Designing a nanobody against ClpS

A phenylalanine stands out from a helix of ClpS among small alanine and valine side chains, forming a hydrophobic patch with acidic residues at its edge. This patch and a neighboring helix made up the site for a nanobody designed against the ATP-dependent Clp protease adapter protein ClpS from Nitrobacter. All structures and outcomes here were computed, not measured, with each change judged from a prediction of the interface.

Target sequence: MSDIAVKPRTKAENKIERPRLYKVILHNDDFTPREFVVAVLMAEFNMTDGQAHKVMITADRLGSCVVGVFARDIAETKATRATDAGRSMGFPLLFTTEPEE

Starting nanobody: QVQLQESGGGLVQAGGSLRLSCAGSGRTSDIKFMAWFRQAPGKEREFVSSIQLSSGRQVYRDSVKGRFTIARDNAANAVYLQMNSLKPEDTAVYYCAALGIGGALVYWGQGTQVTVSS

Predicted structure:
Amino acid sequence: MSDIAVKPRTKAENKIERPRLYKVILHNDDFTPREFVVAVLMAEFNMTDGQAHKVMITADRLGSCVVGVFARDIAETKATRATDAGRSMGFPLLFTTEPEE
Amino acid sequence: QVQLQESGGGLVQAGGSLRLSCAGSGRTSDIKFMAWFRQAPGKEREFVSSIQLSSGRQVYRDSVKGRFTIARDNAANAVYLQMNSLKPEDTAVYYCAALGIGGALVYWGQGTQVTVSS
């Protein structure tokens, strides 16, 4: 359509404008106490006790586990806050972010 | 934000008992986890005990299991550490810590001295 500057966007074009989402990923380590990891997952990522334990076990088994998907700045803030909580107690707890495609 | 106030420290003879308390104030609804740490002179701070507030699950350092008990008082929004059969090696400054997840920060109290004489 020649009136692109004003033209109503198609549904596909509107979907393209949605913010890109980012995974937050918990990485396994051998030094952070399990109950601290569970507490961080429950408090920062709103998991139930059962969900947090499953994530912790998955990370132990596979090396890492996705804990949530968020808009970029939210994902980065959550990963940083969770990592810093461990660091302040002397634990090497690590959360990172990466795009969800 | 959260403020933590420790109390209950002091001087006690070996074999004796003390009860430490940690009262939280402020935005305490954000707290999911509370713990006790201790630091003896010239040593690194070490974990003593913790409680996960939603489940009540407790964790203890091996050297204090069976002698120390952590518990919560939901009405007072507080956690305490009952310390029995105290030994001189338990002498340290004891710190209360909370995981205040709203800001992803660890909150610390100022510490309370526990001294166990032989």
């Amino acid at each position: 359509m020649s009136d692109i500057a004003v033209k109503p966007r198609t549904k596909a074009e509107n979907k393209i404008e949605r913010p890109r989402l980012y995974k937050v990923i918990l990485h396994n380590d051998d030094f952070t106490p399990r109950e601290f990891v569970v507490a961080v997952l429950m408090a920062e990522f709103n998991m139930t006790d059962g969900q947090a334990h499953k994530v912790m076990i998955t990370a132990d088994r596979l090396g890492s586990c996705v804990v949530g998907v968020f808009a970029r700045d939210i994902a980065e803030t959550k990963a940083t806050r969770a990592t810093d909580a461990g660091r302040s107690m002397g634990f090497p707890l690590l959360f990172t972010t990466e795009p969800e495609e | 934000q959260v403020q933590l106030q420790e109390s209950g420290g002091g001087l006690v003879q070996a074999g004796g008992s003390l009860r430490l308390s940690c009262a939280g104030s402020g935005r305490t609804s954000d707290i999911k986890f509370m713990a006790w740490f201790r630091q003896a002179p010239g040593k690194e701070r070490e974990f003593v005990s913790s409680i996960q507030l939603s489940s009540g699950r407790q964790v203890y350092r091996d050297s204090v299991k069976g002698r120390f008990t952590i518990a919560r008082d939901n009405a007072a929004n507080a956690v305490y550490l009952q310390m029995n059969s105290l030994k001189p090696e338990d002498t340290a400054v004891y710190y209360c810590a909370a995981l205040g997840i709203g800001g992803a920060l660890v909150y610390w109290g100022q510490g309370t001295q526990v001294t166990v004489s032989s």

Nanobody residues are numbered sequentially, not by an antibody scheme. Each round altered the parent sequence, meaning the best nanobody so far, and was compared with it.

Round 1 made L99R and G103L in CDR3. Leu99 lay against the target's Phe36, Ala39 and Val40, while Gly103 grazed its Arg81. The variant scored below the parent sequence and could not be placed reliably on ClpS. A charge on a hydrophobic patch was a plausible cost, though losing the flexible glycine may also have mattered.

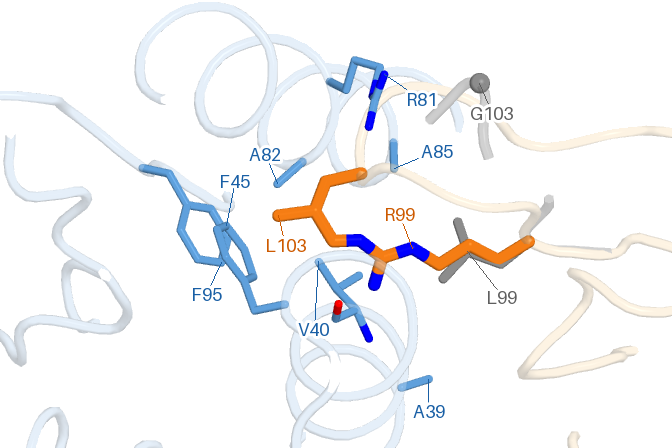
L99R and G103L laid onto the parent's pose, with old side chains gray, new ones orange and target residues, including Ala39, Val40 and Arg81, blue. Dashes in these pictures mark polar contacts in a single prediction; some don't hold up in repeat predictions, and the text doesn't count them.

Round 2 combined G102R and A104N in CDR3, where Gly102 brushed the target's Arg81 and Ala104 rested against it. The pair was predicted to be deleterious, and its binding mode was uncertain. One arginine may have repelled the other, or the larger side chains may have crowded the loop.

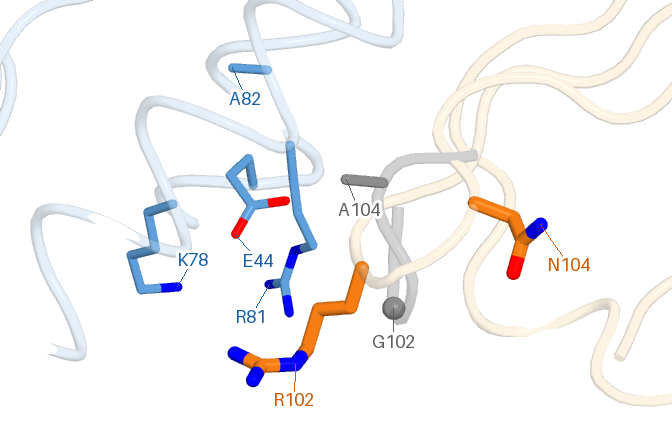
G102R and A104N laid onto the parent's pose, near target Glu44, Lys78 and Arg81.

Round 3 tried R57S in CDR2 and A97N in CDR3. Arg57 lay along the target's Glu35 and formed a salt bridge with it, and Ala97 just reached its Met89. The changes were computed to be unfavorable, leaving no dependable pose. Serine is short and uncharged, so loss of the salt bridge was a likely contributor.

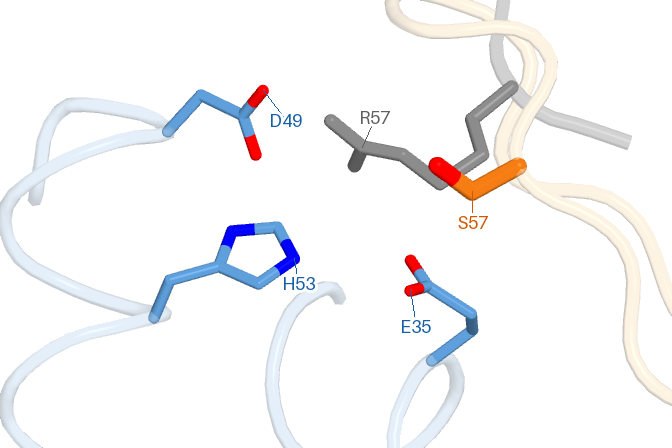
R57S near target Glu35, Asp49 and His53.

Round 4 put proline at the same positions, R57P and A97P, again replacing the partners of the target's Glu35 and Met89. This variant scored below the parent sequence, with no well-defined complex. Proline cannot supply the charge either, and it lacks the backbone NH that a strand uses for hydrogen bonding, so the fold may have suffered too.

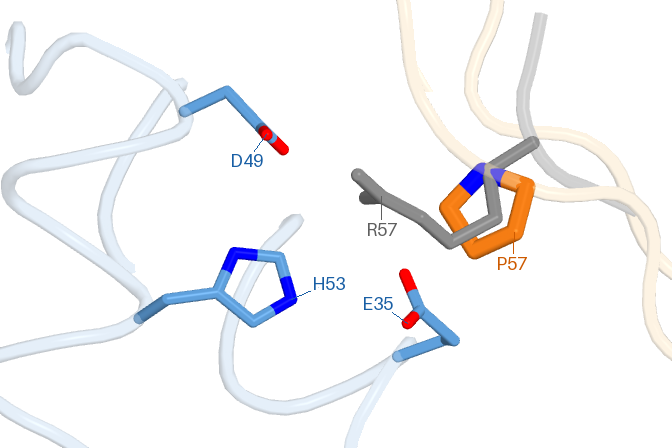
R57P laid onto the parent's pose, near target Glu35, Asp49 and His53.

Round 5 made K32L and F33L in CDR1. Lys32 touched the target's Ala43, and Phe33 covered its Phe36 and Ala39. The pair was predicted to be advantageous and became the parent sequence. Leu32 spread across the target's Ala39, Met42 and Ala43, while Leu33 kept the phenylalanine's partners. Elsewhere, the nanobody's Phe47 met the target's Phe91, and the backbones of Gly102 and Gly103 formed hydrogen bonds to the target's Ala43 and Arg81, respectively. The leucines probably let the nanobody settle more closely on this nonpolar helix, although neither could be credited alone.

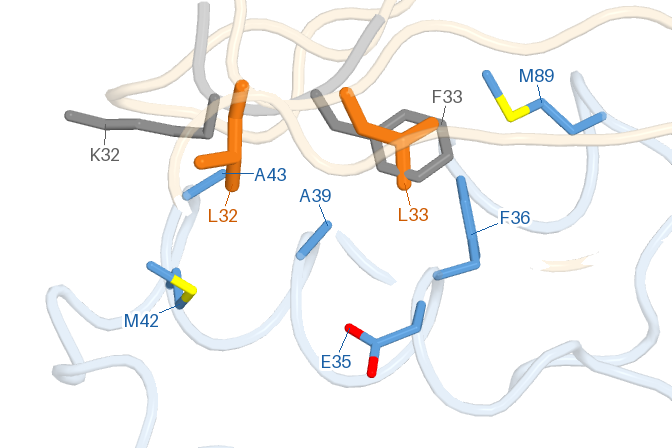
K32L and F33L beside target Phe36, Ala39, Met42 and Ala43.

Round 6 introduced L99Y and I101L in CDR3. Leu99 now contacted the target's Ala39 and Val40, and Ile101 skimmed its Ala43. The changes were predicted to be strongly damaging, and the pose became uncertain. Tyrosine may have been too large for the space around position 99, but its effect was not separated from that of I101L.

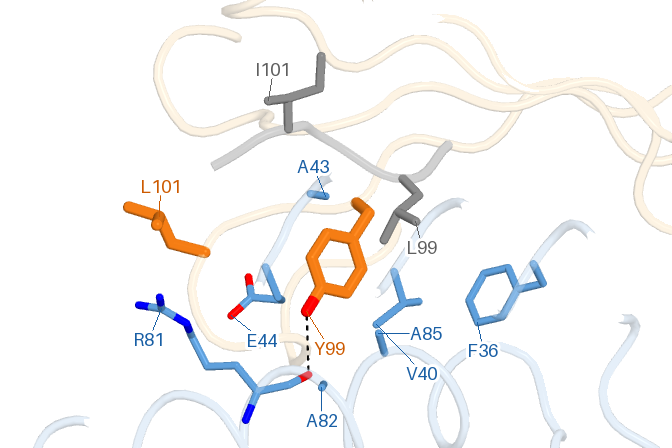
L99Y and I101L near target Phe36, Val40 and Ala43.

Round 7 paired I101A with V106Q, also in CDR3. Ile101 had only its light contact with the target's Ala43, whereas Val106 sat against Ala85, Ser88 and Met89 on the second helix. The variant scored far below the parent sequence and had no trustworthy placement. Exchanging a compact hydrophobic residue for a long polar one at 106 seemed the likelier cause.

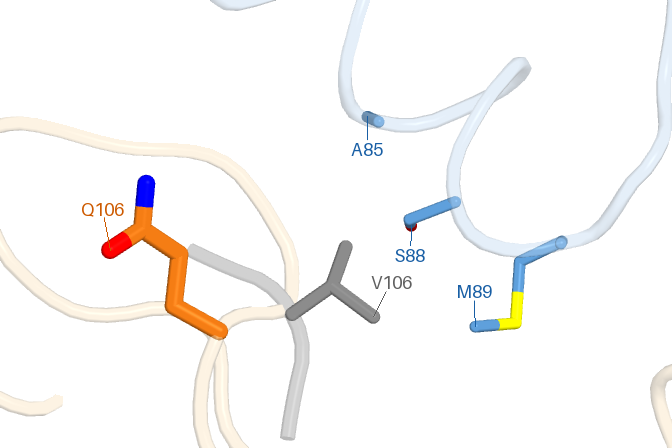
V106Q beside target Ala85, Ser88 and Met89.

Round 8 made the single change L33R in CDR1, where leucine met the target's Phe36 and Ala39. It was expected to reduce affinity sharply, and no reliable complex emerged. Although the target's Glu35 was close by, the position apparently needed nonpolar contact more than a partner for that acid.

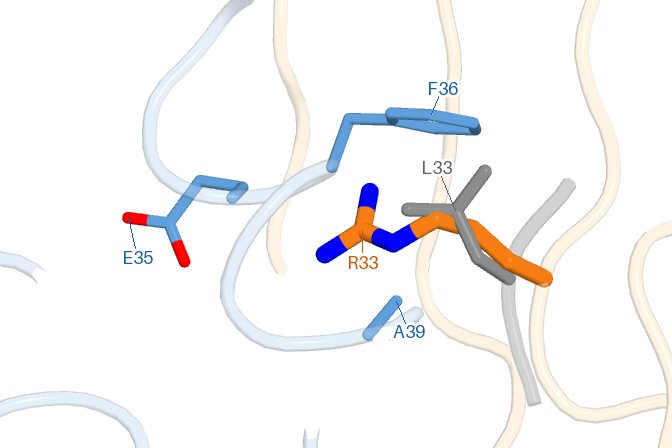
L33R near target Glu35, Phe36 and Ala39.

Round 9 combined Q52L in CDR2 with G102P in CDR3. Gln52 formed a hydrogen bond to the target's Asp49, and Gly102 made a backbone hydrogen bond with its Ala43. The pair was expected to enhance affinity greatly and was carried forward. Leu52 lay against the target's Glu35, Val38 and Ala39, and the nanobody's Ser54 took over bonding to Asp49. Pro102 had no lasting target contact.

The nanobody's Leu99 traded the target's Val40 for Phe36, and Ile101 closed in on Ala43, while Leu32 lost the target's Ala39 and Gly103 lost its bond to Arg81. Added hydrophobic contact and a stiffer CDR3 could each have outweighed these losses.

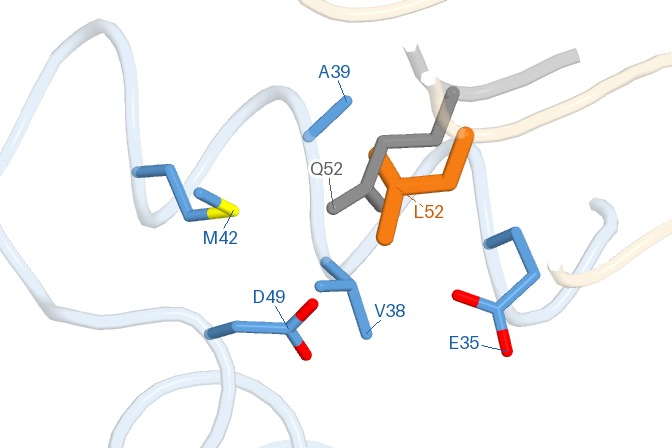
Q52L among target Glu35, Val38, Ala39 and Asp49.

Round 10 tested L33I in CDR1 and I101F in CDR3, replacing residues that rested on the target's Phe36 and Ala39 and on its Ala43, respectively. The result was computed to be highly unfavorable, without a settled pose. Isoleucine branches closer to the backbone than leucine and may have fitted poorly, or the ring at 101 may have crowded the helix.

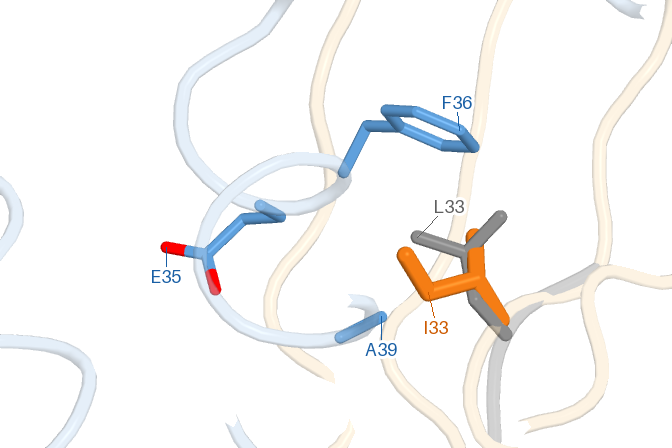
L33I laid onto the parent's pose, near target Glu35, Phe36 and Ala39.

Round 11 made only L99T, at the CDR3 leucine touching the target's Phe36 and Ala39. It was predicted to be severely deleterious, and the nanobody could no longer be positioned with confidence. Threonine is shorter and partly polar, so it probably left the hydrophobic patch poorly covered.

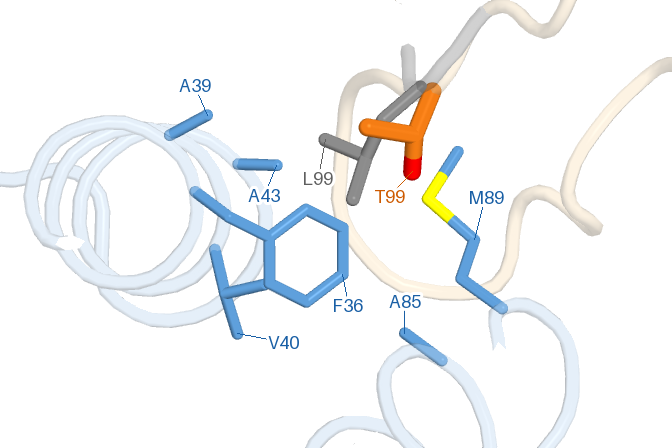
L99T laid onto the parent's pose, near target Phe36, Ala39 and Val40.

Round 12 brought R57K in CDR2 and G100A in CDR3. By now Arg57 formed salt bridges with both Glu35 and Asp49 of the target, and Gly100 grazed its Ala43. The variant scored below the parent sequence. Lys57 kept the contact and salt bridge with Glu35 but lost Asp49, while Ala100 touched Ala43 as lightly as glycine had. Arginine's broad guanidinium group probably spanned the acids better, though the alanine may have carried its own cost.

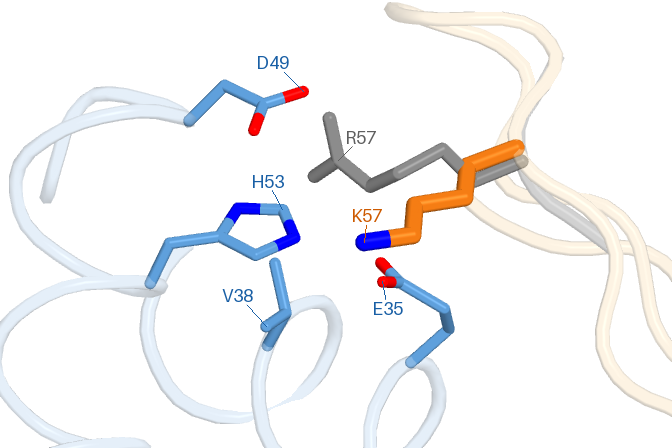
R57K near target Glu35 and Asp49.

Round 13 changed one CDR3 residue, I101S, where isoleucine leaned on the target's Ala43. This was predicted to be beneficial and entered the parent sequence. Serine kept the contact, and the nanobody's Leu99 regained the target's Val40. A large hydrophobic group was apparently unnecessary here, and a smaller one may have let the loop sit closer. The earlier alanine at 101 had come with V106Q, so it did not contradict this reading.

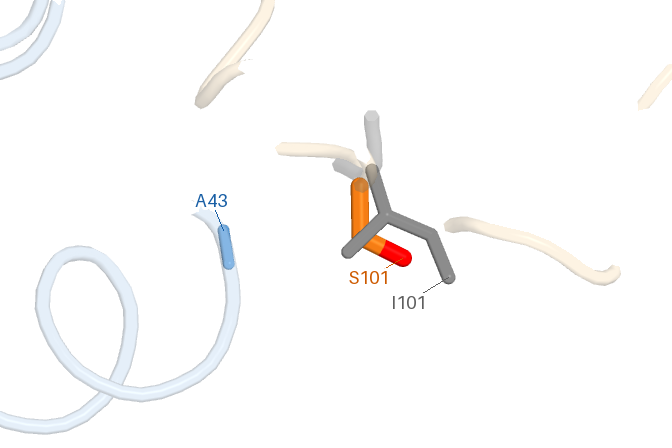
I101S beside target Ala43.

Round 14 made D30I and M34V in CDR1, with S55A and Q58T in CDR2. Ser55 brushed the target's Asp49, and the others had no persistent contact with ClpS. The set was computed to be favorable, and all four changes were kept. Ala55 still only brushed Asp49 and the rest stayed clear of the target, but the nanobody's Val59 gained contact with the target's Pro33. The contacts did little to explain the gain, which may have come from loop shape.

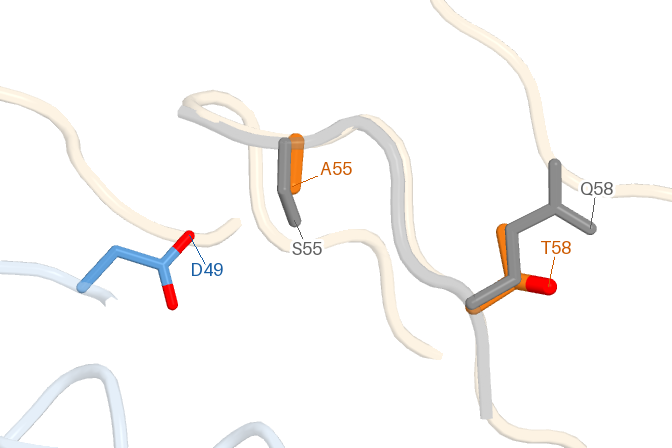
S55A and Q58T, shown with target Asp49.

Round 15 combined L33N, L52H, S54I and A104W across the three CDRs. Leu33 met the target's Phe36 and Ala39, Leu52 its Glu35 and Ala39, and Ser54 bonded to its Asp49, while Ala104 lay lightly near its Ala43, Glu44 and Ala85. The variant scored far below the parent sequence, and its pose was unreliable. Polar replacements for the leucines, loss of the serine hydroxyl and the bulk of tryptophan were all possible causes.

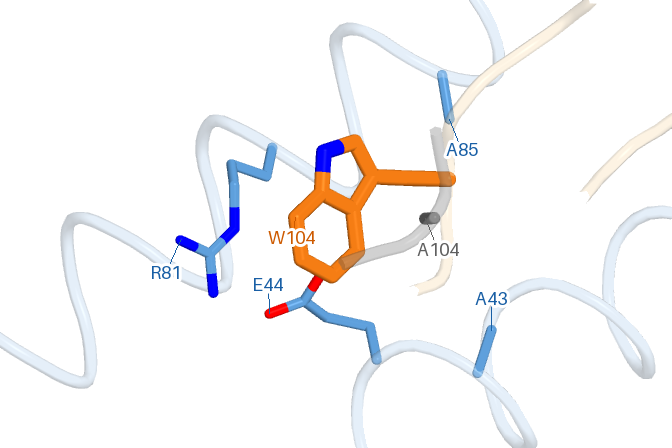
A104W near target Ala43, Glu44, Arg81 and Ala85.

Round 16 made L32R in CDR1 with L99F, G100A and P102A in CDR3. Leu32 contacted the target's Met42 and Ala43, Leu99 covered its Phe36, Ala39 and Val40, and Gly100 and Pro102 skimmed its Ala43. The combination was predicted to be very damaging and gave no clear binding mode. A charge at 32, a ring at 99 or a less constrained loop could each have contributed.

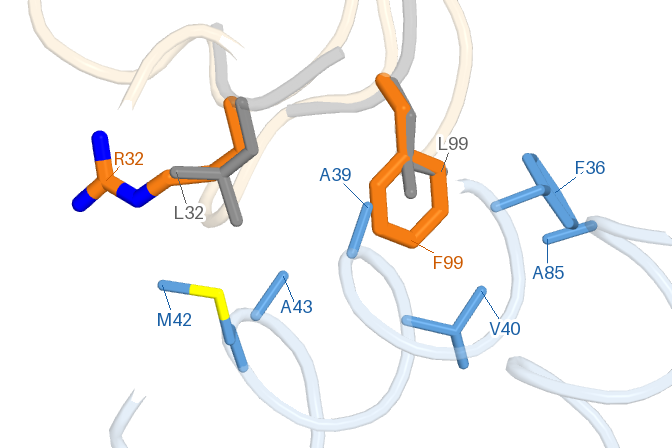
L32R and L99F near target Phe36, Ala39, Met42 and Ala43.

The best design was the one from round 14, carrying D30I, K32L, F33L, M34V, Q52L, S55A, Q58T, I101S and G102P. It scored far above the starting nanobody, and its interface was predicted with confidence.

Final nanobody: QVQLQESGGGLVQAGGSLRLSCAGSGRTSIILLVAWFRQAPGKEREFVSSILLSAGRTVYRDSVKGRFTIARDNAANAVYLQMNSLKPEDTAVYYCAALGSPGALVYWGQGTQVTVSS

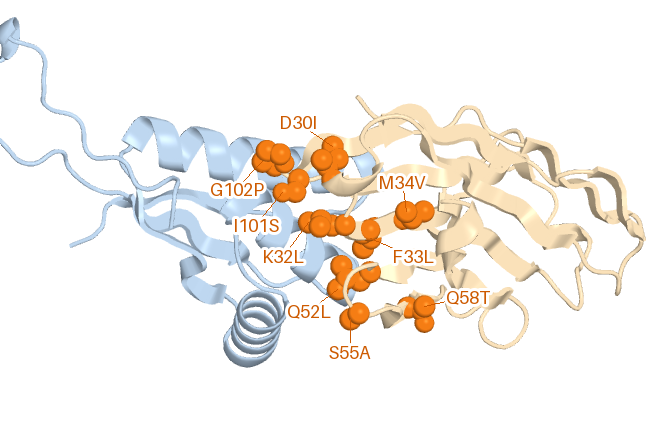
The whole final complex, with ClpS pale blue, the nanobody pale orange and side chains that differ from the start as orange spheres.

The predictions favored medium-sized hydrophobic side chains along the target helix from Glu35 to Ala43, supplied by leucines at nanobody positions 32, 33, 52 and 99. Evidence from single changes was clearest at 33 and 99. The target's Met89 and Phe91 drew a second hydrophobic group, the nanobody's Val106 with framework residues Phe37, Phe47 and Trp108, although those framework positions were never varied.

At the edges, the predictions favored Arg57 reaching the target's Glu35 and Asp49, with Ser54 also bonding to Asp49. The nanobody's Arg45 bonded to the backbone of the target's Ser88, and Gly103 to that of its Ala43. Around this alanine they favored a compact CDR3, with serine at 101 and, less certainly, proline at 102. They argued against arginine at 33 and threonine at 99 and, on the weaker evidence of combined changes, against aromatic rings at 99, a polar residue at 106, added bulk from 100 to 104, and replacing Arg57.